How does a nanobody grip a surface that mixes exposed charges, aromatic rings and stretches of bare backbone? Charged groups need partners to repay the water they lose, while flat, nonpolar patches need a close fit. That is the problem posed by this site on a heavy-metal-associated domain-containing protein from Rhizobacter sp.

The target sequence: MITFKVRDMFSSRSAGTIVKSVKALDSGARVRVNMETHSVEIEPSWARPDALREAIGKAGFTPGLAKVSPPKPPFASDVDLSLP

The starting nanobody: QVQLVESGGGLVQAGGSLRLSCVVSGSISSDYLMGWYRQAPGKQRELVAAIGGAGYANYVDSVKGRFTISKDNAKKTVYLQMNSLKPEDTADYFCNLGDTRVEDDEVWGQGTQVTVSS

The predicted pose of the binder on its target:
């Protein structure tokens, strides 16, 4: 799992734009957004951390460095529609 | 060492405008996020607008359409144009700079007070 802090992600609309950009790069990626921590959590299918960071940048945001962590369990929704 | 100096705060009537400035001294990377935070008495500091090195600007909903963040790279200055000010905008306004390549590398200004009278 690759996590980015996106401090300038202020709204669910901003989160939706980021998810669309990431999925345009890696359509098989699973993306979760935490608006409380301003975090974007990505389980890529193939994309590398630098490419994912670039995708978030091209969406109009300024992400921090990628943090790599163990994958979350399948119980978590791979799309959380309550975040928007 | 990087230092931030805010200016442009003051007293203004509701519906008025102010322009805040944040001057950066020292060296900054091209991979940064600058933001304006505000803190009203008894409340937590909240980020209201941010601009990255590439020039992308983002706003919280409560100020969107009223506030504009911009930068002048030659002057190493970030601006916050605040229009249609409301009493609820009364706060200390702080500039923040973070290098997005370095974890926990943030610099804060001293703040500038904005007071909006009804």
């Amino acid at each position: 799992m690759i996590t980015f802090k996106v401090r300038d992600m202020f709204s669910s609309r901003s989160a939706g734009t980021i998810v669309k950009s990431v999925k345009a790069l890696d359509s098989g990626a699973r993306v979760r957004v935490n608006m409380e921590t301003h975090s974007v959590e990505i389980e890529p299918s193939w994309a590398r951390p630098d490419a994912l960071r670039e995708a978030i940048g091209k969406a109009g945001f300024t992400p921090g460095l990628a943090k790599v962590s163990p994958p979350k369990p399948p119980f978590a929704s791979d799309v959380d529609l309550s975040l928007p | 060492q990087v230092q931030l100096v805010e200016s442009g705060g003051g007293l203004v009537q509701a519906g008025g405008s102010l322009r805040l400035s944040c001057v950066v001294s020292g060296s900054i990377s091209s991979d940064y996020l600058m933001g304006w935070y505000r803190q009203a008495p008894g409340k937590q500091r909240e980020l209201v607008a941010a601009i990255g090195g590439a020039g992308y600007a983002n706003y919280v909903d409560s100020v969107k359409g009223r506030f504009t963040i911009s930068k002048d790279n030659a002057k190493k200055t970030v601006y916050l144009q605040m229009n249609s000010l409301k009493p609820e905008d009364t706060a200390d306004y702080f500039c923040n700079l973070g290098d997005t390549r370095v974890e926990d590398d943030e610099v804060w200004g001293q703040g500038t007070q904005v007071t909006v009278s009804s």

Numbering runs sequentially along each chain, without an antibody scheme. Every structure, gain and loss here is a computed estimate, not a measurement.

At the start, the nanobody's CDR1 and CDR2 loops meet target loops around D8 and G60 to T62, and framework residues L47 and V60 rest on target F10. CDR3 reaches target R7, R53, L65 and K67. A script chooses the edits, applying each set to the running best.

Q: Y32 in CDR1 only grazes target T62. What does Y32K do?

A: The modelled interaction gets weaker. No reliable pose emerges, and so small a contact does not explain the loss.

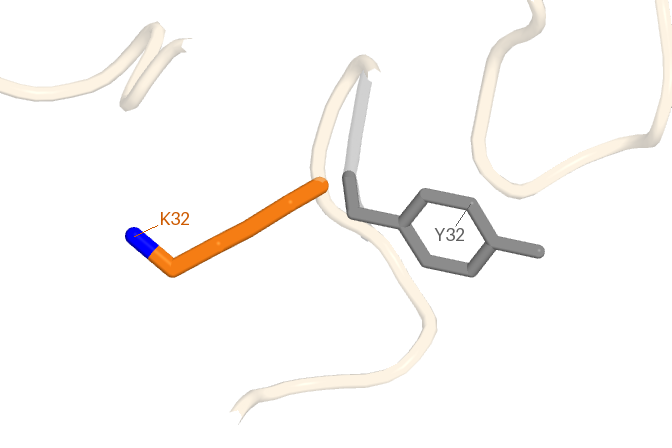
Y32K, with the old side chain gray and the new one orange; target residues, blue in these close-ups, are too distant to be drawn. Here and below, any dashes link polar atoms that lie close in one sampled model; the description keeps to bonds found in a majority of the models.

Q: A50 in CDR2 brushes target D8 and F10, and R101 in CDR3 brushes target L65. How does A50L/R101L fare?

A: It is far inferior by the score, with no dependable pose. Leucine may crowd the space that alanine occupies, though either edit could be responsible.

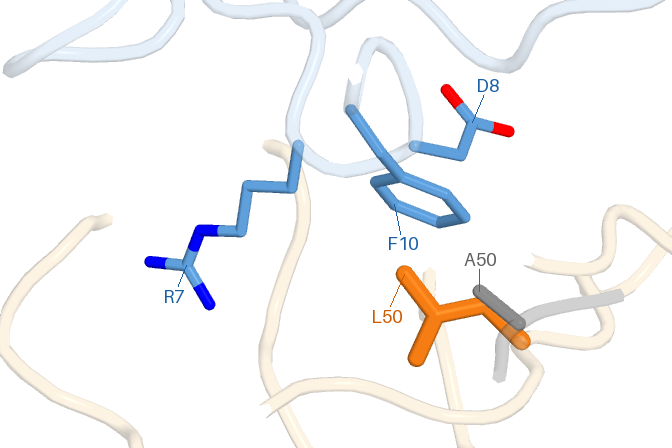
A50L beside target R7, D8 and F10.

Q: Y56 in CDR2 lies against target G60, while R101 skims target L65. What about Y56S/R101W?

A: The modelled interaction weakens, and the binder's placement becomes uncertain. Glycine exposes backbone that a ring can cover, so serine may forfeit a useful contact, but the tryptophan could also matter.

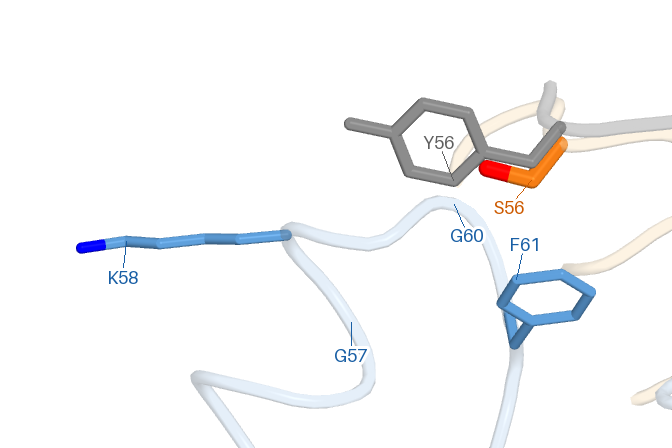
Y56S near target G57, K58, G60 and F61.

Q: Both Y32 and CDR2's G52 lightly touch target T62. What follows from Y32F/G52Y?

A: This mutant is much inferior by the score and lacks a trustworthy pose. Adding a whole ring at 52 seems more disruptive than removing a hydroxyl at 32, but neither is tested alone.

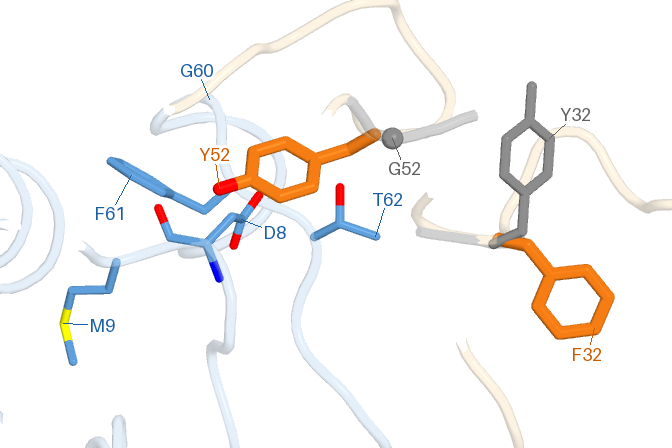
G52Y/Y32F laid onto the earlier pose, with target D8, G60, F61 and T62.

Q: D31 in CDR1 forms a salt bridge with target R53. N58 in CDR2 hydrogen-bonds to target D8 and the G60 backbone, and packs against D8, F10 and F61. What does D31Q/N58I do?

A: The modelled interaction becomes far weaker, leaving no credible pose. Glutamine lacks the charge and isoleucine cannot make side-chain hydrogen bonds, so both losses plausibly count.

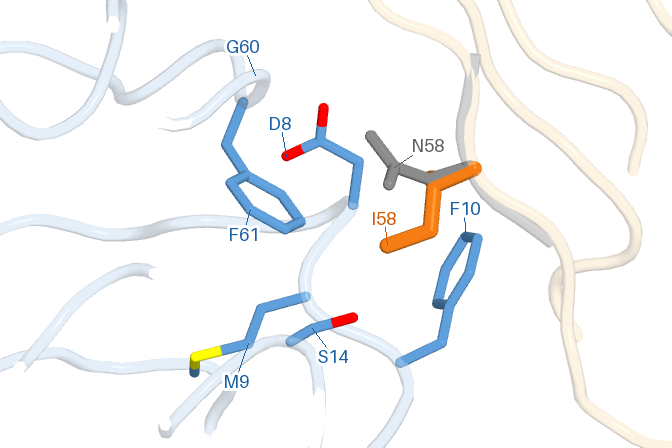
N58I laid onto the earlier pose, among target D8, F10, G60 and F61.

Q: Neither G98 nor D104 in CDR3 keeps a steady contact with the target. How does G98D/D104G compare?

A: The modelled interaction gets stronger, and this mutant becomes the running best. D98 forms a salt bridge with target R7, while G104 stays out of contact. Binder L47 now packs on that arginine, and E106 stops packing there but keeps its salt bridge. The new charge pair is the likely benefit, although G104 might help by changing the loop's shape.

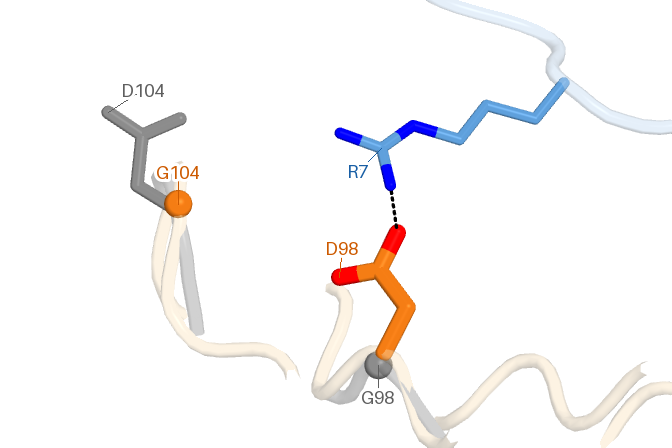
G98D/D104G with target R7.

Q: G52 sits at the edge of target T62, and Y56 covers target G60. What happens with G52I/Y56W?

A: By the score it is far inferior, and no pose is convincing. Both edits add bulk, which may hold CDR2 away from the target backbone.

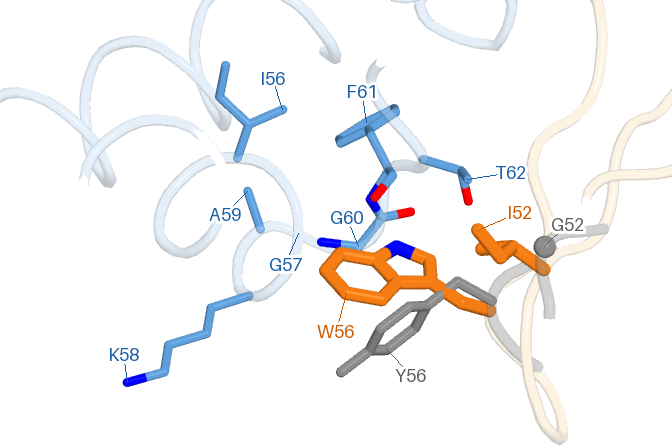
Y56W/G52I laid onto the earlier pose, along target G57 to T62.

Q: N58 hydrogen-bonds to target D8 and G60, and CDR3's T100 to target R53. What about N58M/T100V?

A: The modelled interaction weakens sharply, without a reliable pose. Both replacements are nonpolar; losing the asparagine's bonds is a reasonable suspect, though the pair leaves this unresolved.

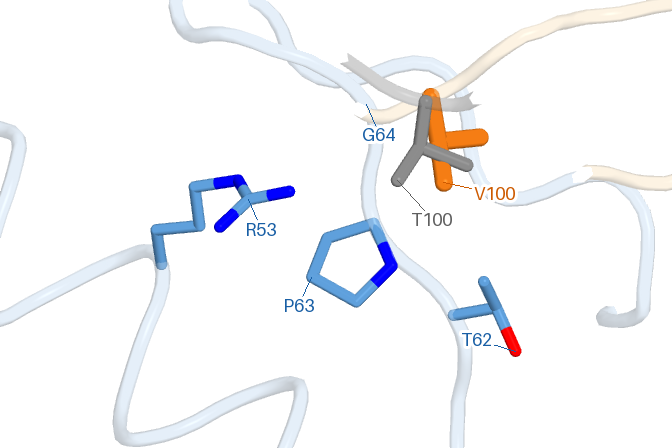
T100V near target R53, T62, P63 and G64.

Q: Y32 makes only that faint contact with target T62. What does Y32V do alone?

A: It is greatly inferior by the score, with no settled pose. Since lysine also loses ground, the tyrosine may support the nanobody's own loops, a role that target contacts would not reveal.

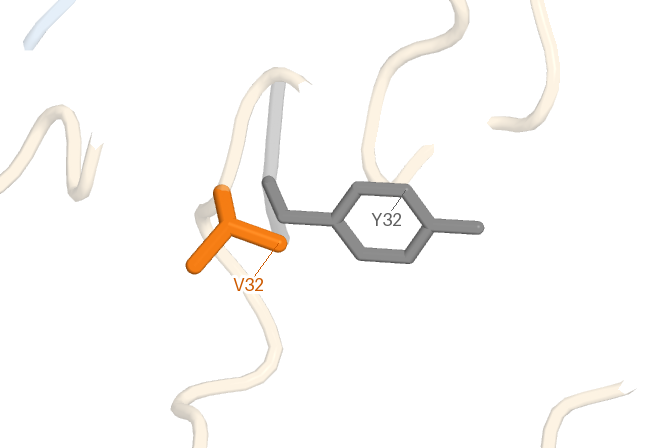
Y32V, with no target residue close enough to be drawn.

Q: N58 lies among target D8, F10, G60 and F61, and its neighbour Y59 grazes target F10. How does N58Y/Y59F fare?

A: The modelled interaction is much weaker and the pose uncertain. Tyrosine can hydrogen-bond, but probably reaches too far to replace a compact amide. The share due to Y59F is unknown.

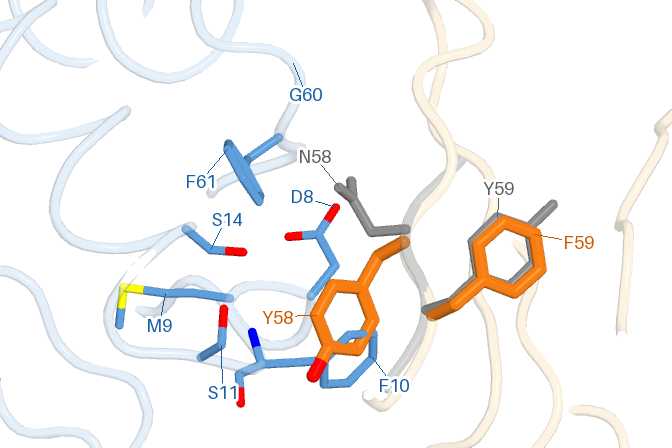
N58Y/Y59F laid onto the earlier pose, with target D8, F10, G60 and F61.

Q: L33 in CDR1 packs against target D8 and T62, and Y56 against target G60. What follows from L33K/Y56R?

A: The mutant is far inferior by the score, and cannot be placed with confidence. Lysine might seem a partner for the aspartate, but two flexible, charged side chains probably replace the packing poorly.

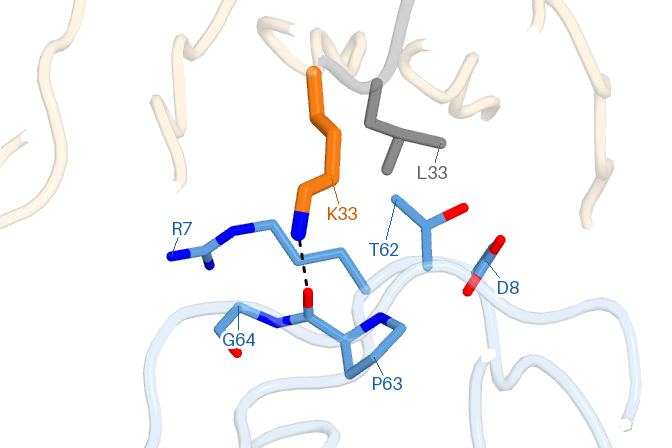
L33K near target R7, D8 and T62.

Q: D98 and E106 in CDR3 both form salt bridges with target R7. What does D98E/E106Q do?

A: It is superior by the score and takes over as the running best. E98 keeps the bridge, while Q106 only brushes the arginine. The longer acid may reach better, or removing a neighbouring negative charge may ease repulsion; the two cannot be separated here.

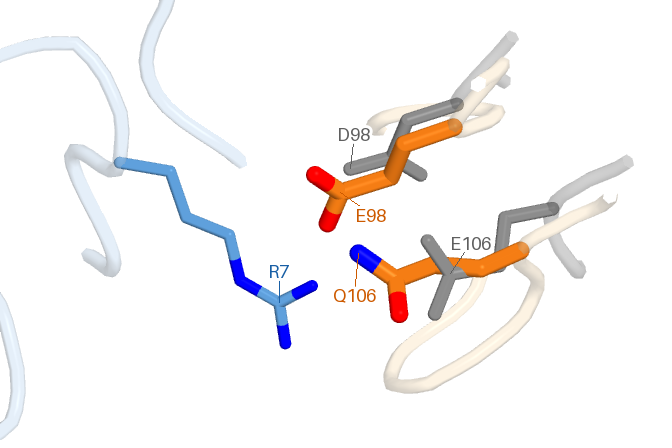
D98E/E106Q with target R7.

Q: L33 rests on target D8 and T62. What happens with L33G alone?

A: The modelled interaction gets far weaker, with no dependable pose. Removing the side chain probably leaves a gap in the interface.

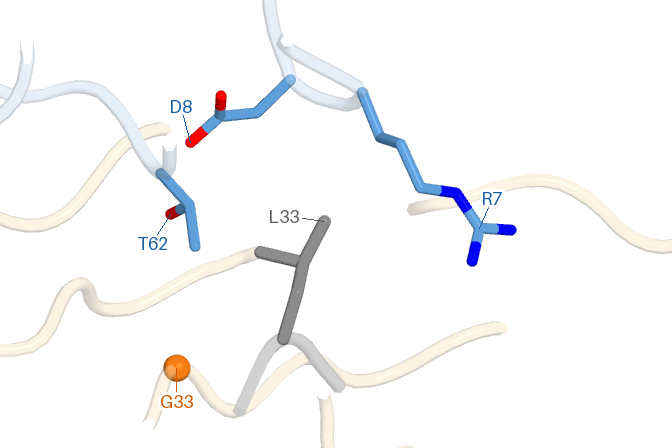
L33G beside target R7, D8 and T62.

Q: And L33T, at the same contact with target D8 and T62?

A: Again the mutant is much inferior by the score and has no convincing pose. Threonine is shorter and more polar, suggesting that leucine's reach and nonpolar surface matter.

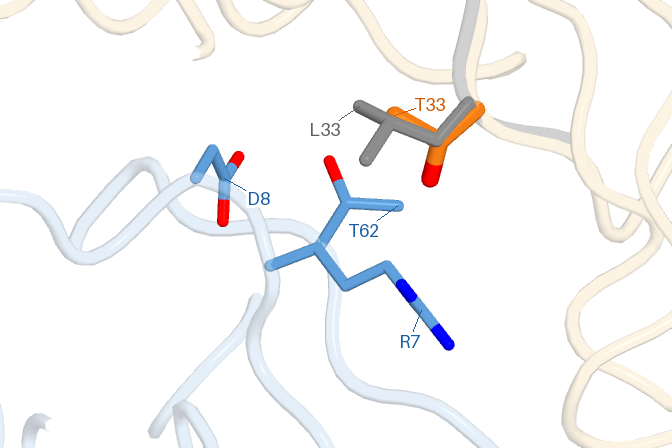
L33T beside target R7, D8 and T62.

Q: G52 skims target T62, and T100 shares a backbone hydrogen bond with target L65. What about G52L/T100I?

A: The modelled interaction weakens greatly, and the pose is unresolved. A backbone bond does not require threonine, so crowding at 52 is plausible, although isoleucine may also fit badly.

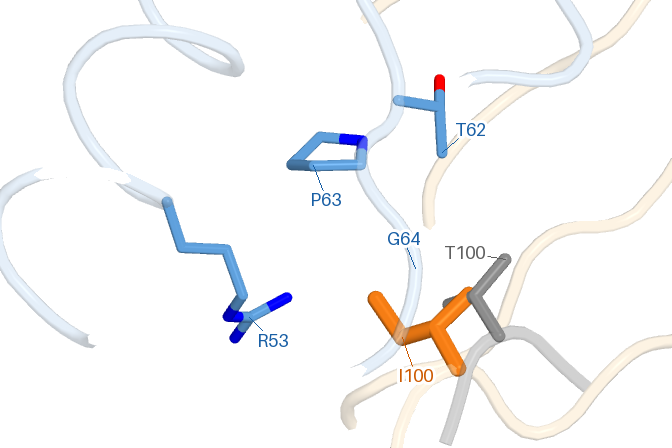
T100I near target R53, T62, P63 and G64.

Q: T100 has that backbone bond to target L65. What does T100Y do alone?

A: The modelled interaction becomes much stronger, giving a new running best. Y100 packs against target P63 and G64, although the backbone bond is no longer seen and binder E103 loses its salt bridge with target K67. Proline and glycine offer a shallow surface suited to an aromatic face, which probably outweighs those losses.

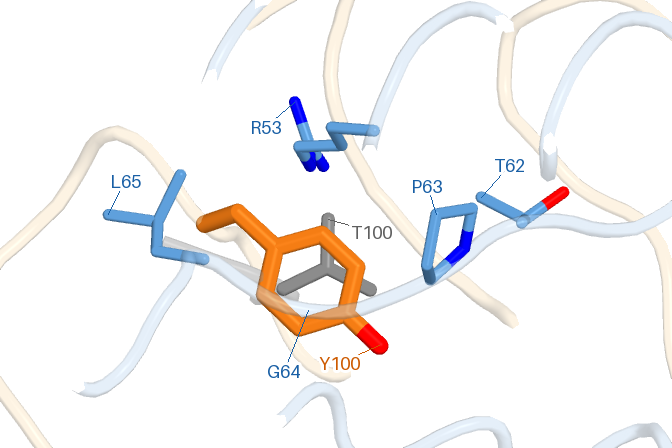
T100Y with target R53, T62, P63, G64 and L65.

Q: E98 pairs with target R7, while R101 sits near the like charge of target R53. How does E98S/R101Y compare?

A: It is far inferior by the score. S98 hydrogen-bonds to target R7, and Y101 makes no steady contact. Binder Y100 gains a hydrogen bond to the target T62 backbone, and Q106 packs on R7. These additions probably cannot replace the salt bridge, as both 98 and 106 are now neutral, though losing R101 may also cost something.

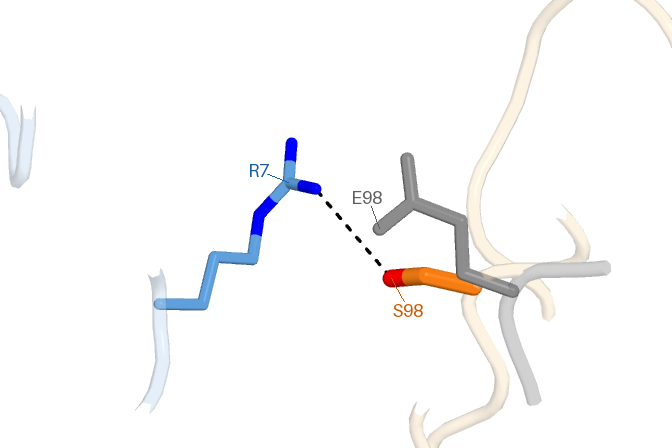
E98S with target R7.

Q: L33 packs on target D8 and T62, and G52 just reaches T62. What follows from L33F/G52D?

A: The modelled interaction is far weaker, with no trustworthy pose. Phenylalanine may overfill the leucine's space, and aspartate may crowd the site or repel target D8.

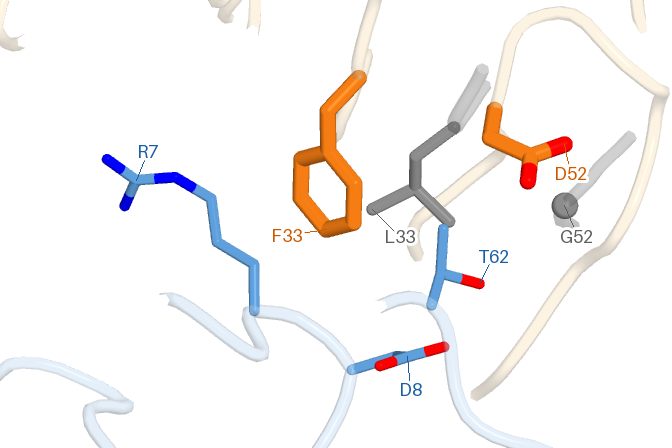
L33F/G52D near target R7, D8 and T62.

The overall best carries G98E/T100Y/D104G/E106Q, all in CDR3. It is far superior to the start by the score, with a confidently predicted interface.

Its sequence: QVQLVESGGGLVQAGGSLRLSCVVSGSISSDYLMGWYRQAPGKQRELVAAIGGAGYANYVDSVKGRFTISKDNAKKTVYLQMNSLKPEDTADYFCNLEDYRVEGDQVWGQGTQVTVSS

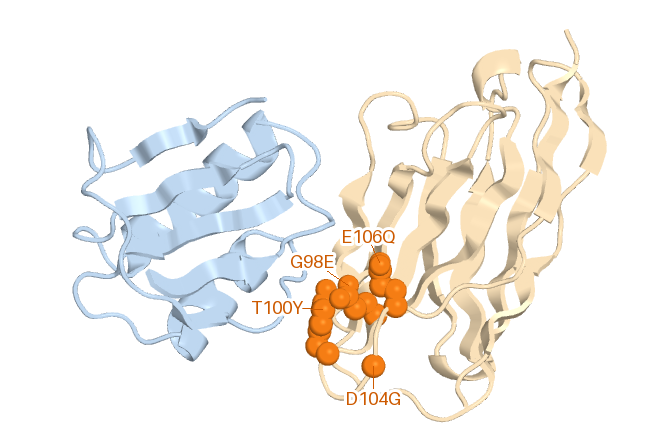
The final complex, with the target pale blue, the binder pale orange and the changed side chains as orange spheres.

What, then, does this target want? The predictions favor an acid at binder position 98, preferably glutamate accompanied by Q106, to meet target R7, and tyrosine at 100 to cover target P63 and G64. They favor keeping L33 against target D8 and T62, and Y32 despite its slight contact.

Paired edits more tentatively support D31 opposite target R53, Y56 over target G60, and N58's compact amide bonding to target D8 and G60. Framework L47 and V60 supply nonpolar packing on target F10, but go untested.

The predictions argue against shrinking L33, leaving R7 without an acid and, less certainly, adding bulk at binder positions 50 and 52. Binder R101 and K64 remain near the like charges of target R53 and R13, respectively, but no mutant shows that removing them helps.